# Mutating a nanobody against a Sel1 repeat protein

The starting design is a nanobody that lays all three binding loops across a largely helical surface of its target, a bacterial Sel1 repeat family protein. All structures and binding changes here are computed, and none has been confirmed by measurement.

Target sequence: MPHNLAALFYSPDGIAPDQGLWITTMTQASIAGSARASFILAEHYHKTDPIQAAEFLEKAKEQNYEKFDHRFYQEIVALRERMGG

Starting design: QVQLQESGGGLVQAGSSLRLACAATGSFRYILEMGWYRQAPGKQRGMVAIIYIGGSTFYADSVKGRFTISRDNAKNTVYLQMNSLKPEDTATYYCHANVFLNAGGVIVEYDYWGQGTQVTVSS

Numbering runs sequentially along each chain, and all mutations are in the binder. In CDR1, Tyr30 and Leu32 cover a hydrophobic patch around target Trp22, Met26 and Ile40, with Phe100 of CDR3 alongside. In CDR2, Tyr52 rests on target Phe39 and hydrogen-bonds to target Glu75. Binder Glu33 and Glu109 form salt bridges with target Arg36, as binder Asp111 does with target Arg71.

## Round 1: Phe28 to Pro, Ile31 to Trp, Tyr52 to His

Scoring these three mutations suggests far poorer binding. Phe28 and Ile31 only graze the target, whereas Tyr52 engages target Phe39, Glu43 and Glu75. The variant cannot be placed reliably, so losing the tyrosine is only one possible cause. The start remains the working design.

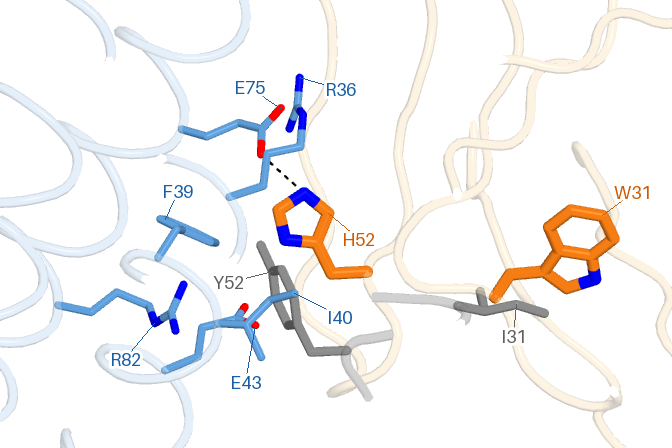
Tyr52 to His and Ile31 to Trp, with old side chains gray, new ones orange, and target residues including Phe39, Glu43 and Glu75 blue. In every panel, a dashed line is a polar contact in that particular model; the description keeps to bonds found in a majority of the models.

## Round 2: Glu33 to Pro, Asn98 to Asp, Phe100 to Leu

Our model suggests that this combination severely hinders recognition, and it is dropped. No dependable structure emerges. Proline removes the charge that pairs with target Arg36 and may distort the backbone, but its effect cannot be separated from the other two.

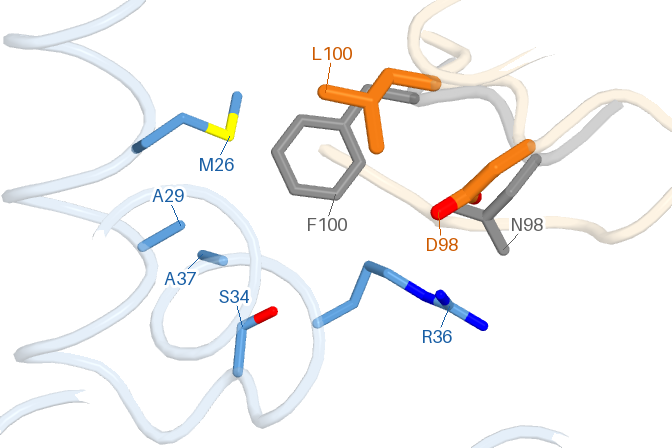
Phe100 to Leu and Asn98 to Asp, laid onto the earlier pose near target Met26, Ala29 and Arg36.

## Round 3: Tyr30 to Phe, Phe100 to Leu

This pair registers as a predicted regression and is set aside. Phe30 lacks the hydroxyl that bonds to target Thr25, while the smaller Leu100 keeps target Met26 and Ala29 but loses Ala37. The binder also shifts, parting its Leu32 from target Arg36 and its Tyr52 from target Glu43. Any of these losses could contribute.

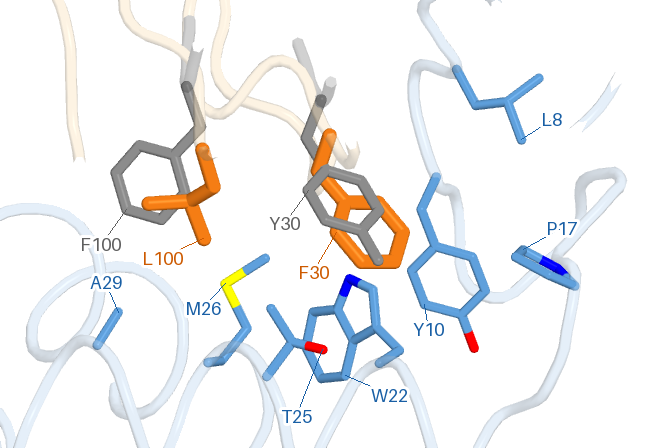
Tyr30 to Phe and Phe100 to Leu beside target Trp22, Thr25, Met26 and Ala29.

## Round 4: Ile31 to Glu, His96 to Gly, Phe100 to Met

With these mutations included, the binder is expected to fall far short of the working design, which stands. The variant's placement is uncertain. Glycine removes a side chain that hydrogen-bonds to target Arg71, and glutamate puts a charge near the nonpolar target Leu8; either could be costly.

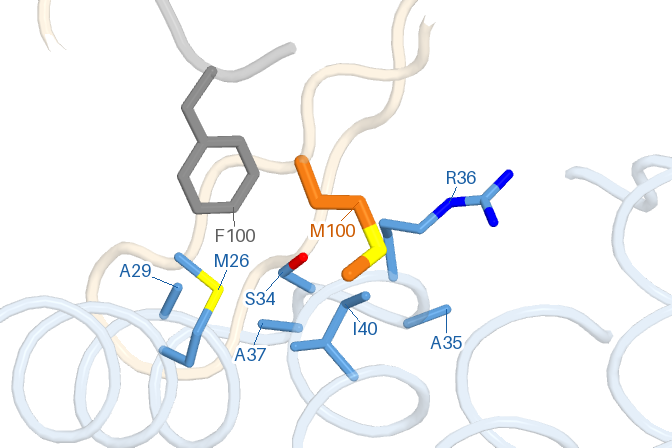
Phe100 to Met, laid onto the earlier pose near target Met26, Ala29 and Ala37.

## Round 5: Ile50 to His, Phe100 to Leu

Scoring this pair suggests better binding, and both mutations enter the working design. Ile50 merely leans on target Glu75, whereas His50 hydrogen-bonds to target Arg71 and Glu75. Leu100 retains only target Ala29. As the binder shifts, its Phe58 reaches target Phe39 and its Tyr30 loses the bond to target Thr25. A polar residue plausibly suits the charged site, although histidine is not tested alone.

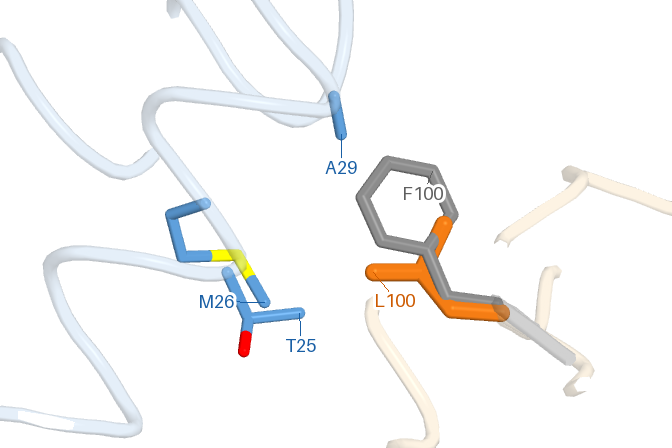
Phe100 to Leu near target Thr25, Met26 and Ala29, with the old binder laid onto the new pose.

## Round 6: Tyr30 to Gly, Glu33 to Ser, His50 to Ile

Our model suggests that these mutations greatly weaken recognition, so none is kept. No trustworthy pose results, perhaps because three supports vanish together: the ring against target Trp22, a salt bridge to target Arg36, and the histidine's hydrogen bonds.

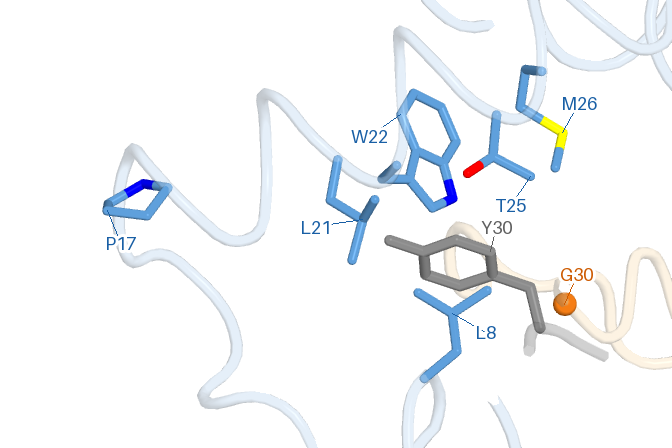
Tyr30 to Gly beside target Trp22, Thr25 and Met26.

## Round 7: Arg29 to Ser, His50 to Ile

This pair marks a predicted step back from the working design and is discarded. Position 29 only skims the target with either side chain. Ile50 gives up the hydrogen bonds to target Arg71 and Glu75, and the binder moves. Those lost bonds seem the likelier cause.

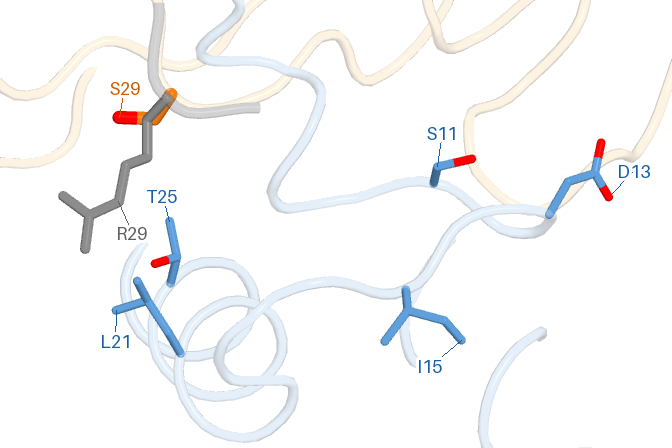
Arg29 to Ser near target Ser11, Leu21 and Thr25.

## Round 8: His50 to Ile, Ile53 to Lys

As long as it carries both mutations, the binder is predicted to trail the working design badly, so neither is adopted. Besides losing the histidine, it puts a charge where Ile53 meets the hydrophobic target Leu8 and Ile40. Burying lysine there is probably unfavorable, but no reliable structure shows it.

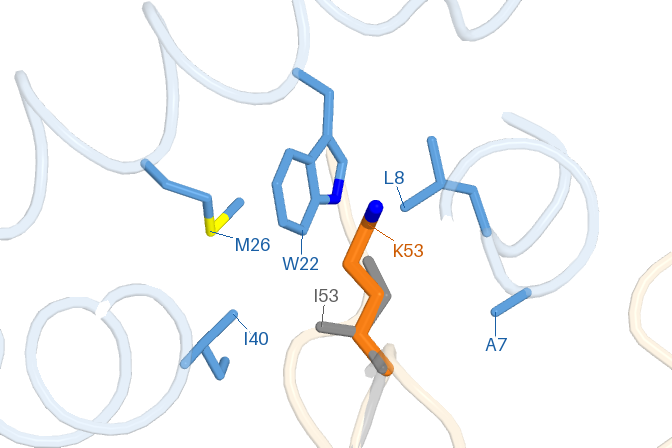
Ile53 to Lys, laid onto the earlier pose near target Leu8, Trp22 and Ile40.

## Round 9: Tyr30 to Phe

Scoring Tyr30 to Phe alone suggests better binding, and it is carried forward. The ring keeps target Trp22, Thr25 and Met26 and adds Leu21, while binder Asn73 meets target Phe9. Context may explain the contrast with round 3. There the tyrosine hydroxyl has a partner on the target; after round 5 it has none, so removing it may spare the cost of burying an unpaired polar group.

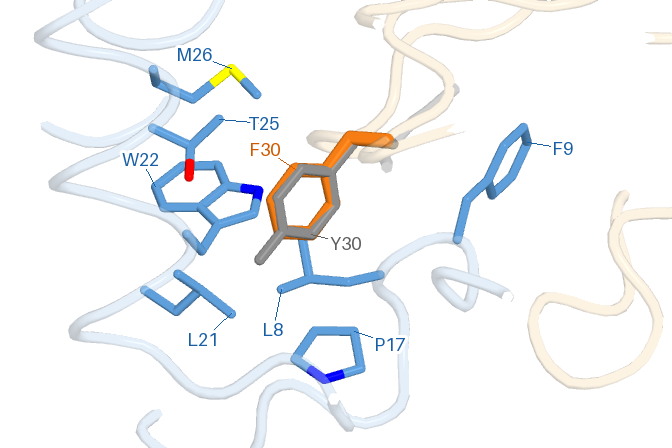
Tyr30 to Phe among target Leu21, Trp22, Thr25 and Met26.

## Round 10: Phe28 to Trp, Ile31 to Thr, Leu100 to Ala

Our model suggests that this trio strongly hinders recognition, and it is rejected. Trp28 gains just a glancing contact with target Phe9, which position 31 touches both before and after. Ala100 loses target Met26 and Ala29, and the binder shifts. Alanine is probably too short for that patch, though the other mutations may contribute.

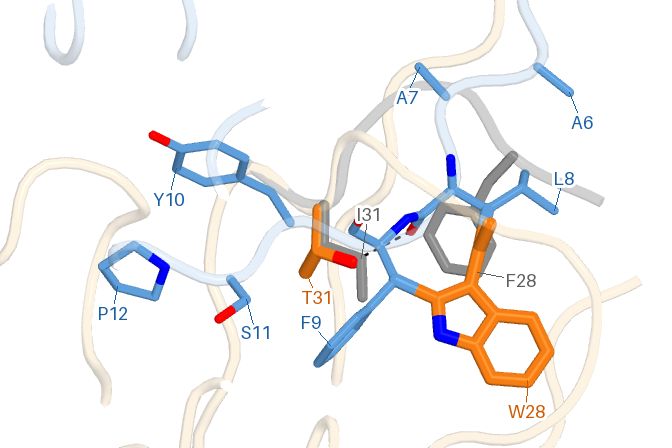
Phe28 to Trp and Ile31 to Thr near target Leu8, Phe9 and Tyr10.

## Round 11: Ile53 to Pro, Gly54 to Leu

This pair registers as a predicted improvement and joins the working design. Pro53 preserves the contact with target Ile40. Where Gly54 hardly reaches target Glu43, Leu54 lies against both it and target His44. Binder Ile107 also meets target Thr25. The added packing apparently outweighs two losses: binder Glu33's salt bridge to target Arg36 and binder Ser56's backbone hydrogen bond to target Glu43.

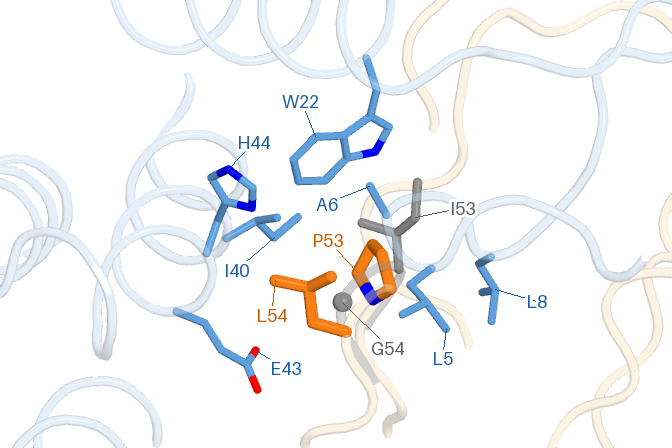
Ile53 to Pro and Gly54 to Leu beside target Ile40, Glu43 and His44.

## Round 12: Leu32 to Gly, Leu54 to Ile

With this pair present, the binder is expected to lag far behind the working design, which is retained. Glycine strips away the side chain that spans target Met26, Arg36 and Ile40. That seems more disruptive than exchanging leucine for its isomer, but the variant has no credible pose and neither mutation is isolated.

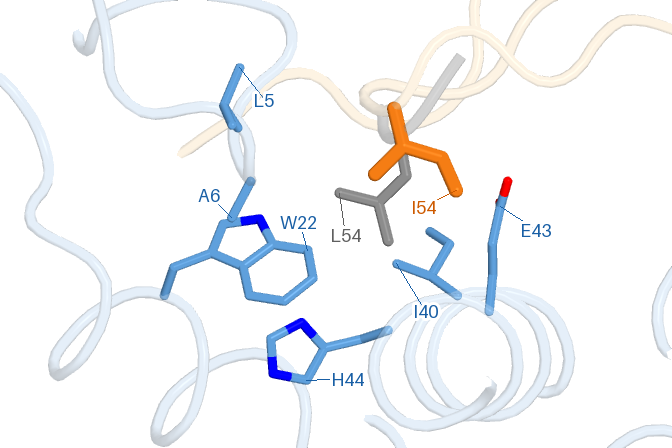
Leu54 to Ile, laid onto the earlier pose near target Trp22, Glu43 and His44.

## Round 13: Phe28 to Tyr

Scoring Phe28 to Tyr suggests essentially unchanged binding, so phenylalanine stays. Phe28 has no lasting contact, whereas Tyr28 rests on target Ser11 and Pro12 and makes a backbone hydrogen bond with that serine. The contacts do not explain why these additions bring no gain.

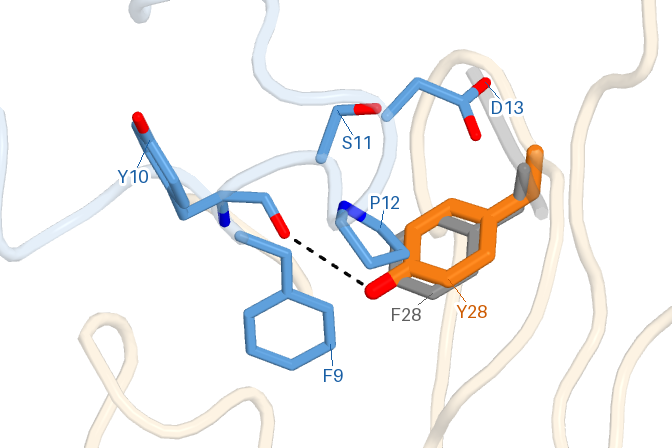
Phe28 to Tyr beside target Ser11 and Pro12.

## Round 14: Thr57 to Tyr, Leu100 to Phe

Our model suggests that these two mutations hinder recognition, and both are left out. Position 57 still only brushes target Arg82. Phe100 keeps target Met26 and Ala29 and adds Ser34, and contacts form elsewhere, although binder Ile107 leaves target Thr25. These changes offer no clear reason for the decline.

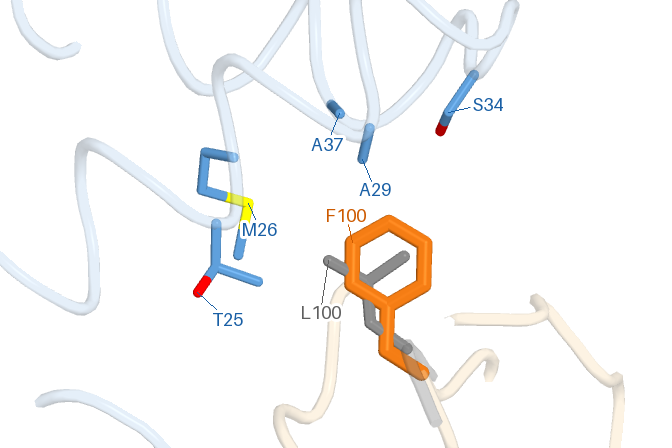
Leu100 to Phe near target Met26, Ala29 and Ser34.

## Round 15: Phe58 to Arg

Phe58 to Arg counts as a large predicted regression and is not kept. The ring lies against target Phe39, Glu75 and Arg82; arginine retains only Glu75. Binder Tyr52 also loses its hydrogen bond to target Glu75 and its contact with target Arg36. Salt bridges from binder Glu33 and Glu109 to that arginine return without compensating. The ring likely both covers the target and steadies Tyr52.

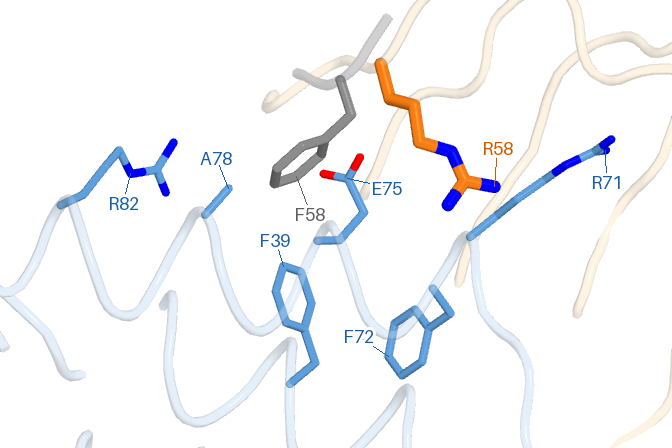
Phe58 to Arg among target Phe39, Glu75 and Arg82.

## Round 16: Gly26 to Leu, Phe30 to Ala, Met34 to Leu

With all three mutations included, the binder is predicted to outbind the working design, and so replaces it. Leu26 makes no steady contact, Ala30 gives up the ring's packing around target Trp22, and Leu34 loses methionine's contact with target Phe9. Binder Arg29 gains target Thr25 and binder Leu32 gains target Ala37, while other contacts lapse. The contacts do not account for the gain; a better loop shape is one possibility.

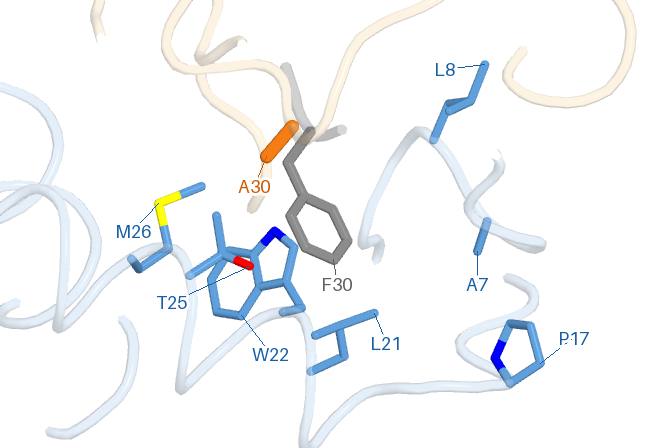
Phe30 to Ala near target Leu21, Trp22, Thr25 and Met26.

## Round 17: His50 to Ser, Leu100 to Phe

Scoring this pair suggests much poorer binding, and the working design stands. Ser50 still hydrogen-bonds to target Glu75 but no longer packs against it. Phe100 loses target Met26, and the binder shifts, taking its Arg29 off target Thr25. A hydrogen bond alone may be insufficient at position 50, though phenylalanine could also be responsible.

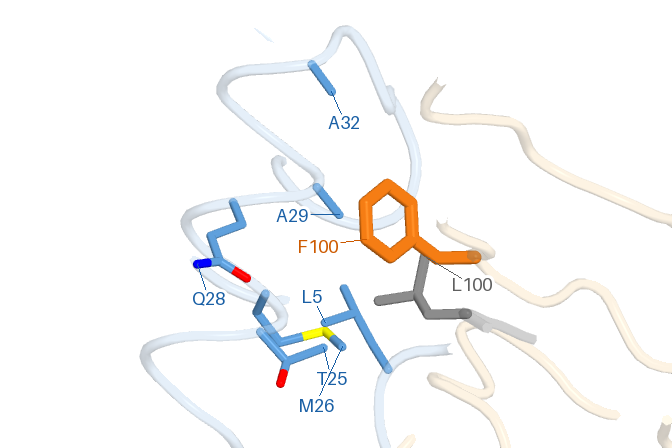
Leu100 to Phe near target Met26, Gln28 and Ala29.

## The resulting design

The best design comes from round 16 and is predicted to bind far better than the start. It carries Gly26 to Leu, Tyr30 to Ala, Met34 to Leu, Ile50 to His, Ile53 to Pro, Gly54 to Leu and Phe100 to Leu.

Final design: QVQLQESGGGLVQAGSSLRLACAATLSFRAILELGWYRQAPGKQRGMVAHIYPLGSTFYADSVKGRFTISRDNAKNTVYLQMNSLKPEDTATYYCHANVLLNAGGVIVEYDYWGQGTQVTVSS

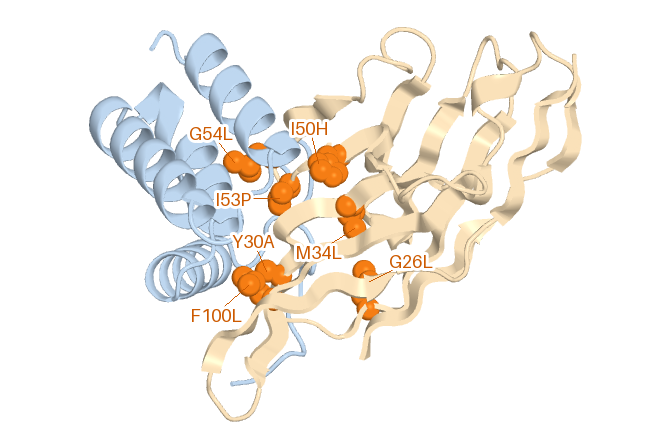
The final complex, with the target pale blue, the binder pale orange and side chains that differ from the start as orange spheres.

## What this target wants from a binder

The predictions favor an interface built largely on CDR2. The clearest evidence supports an aromatic ring at binder position 58, against target Phe39. Nearby, binder His50 and Tyr52 each combine packing with a hydrogen bond to target Glu75. Nonpolar Pro53 and Leu54 cover target Ile40, Trp22, Glu43 and His44.

In the other loops, the favored designs place leucine at binder positions 32 and 100, both against target Met26, although this evidence comes from combined mutations. Binder position 30 prefers phenylalanine to a tyrosine whose hydroxyl has no partner, yet accepts alanine alongside binder Leu26 and Leu34.

The predictions argue against arginine at binder position 58 and, less directly, against a charge at 53, very small side chains at 32 or 100, and isoleucine or serine at 50. They also favor preserving close packing over trading it for salt bridges to target Arg36.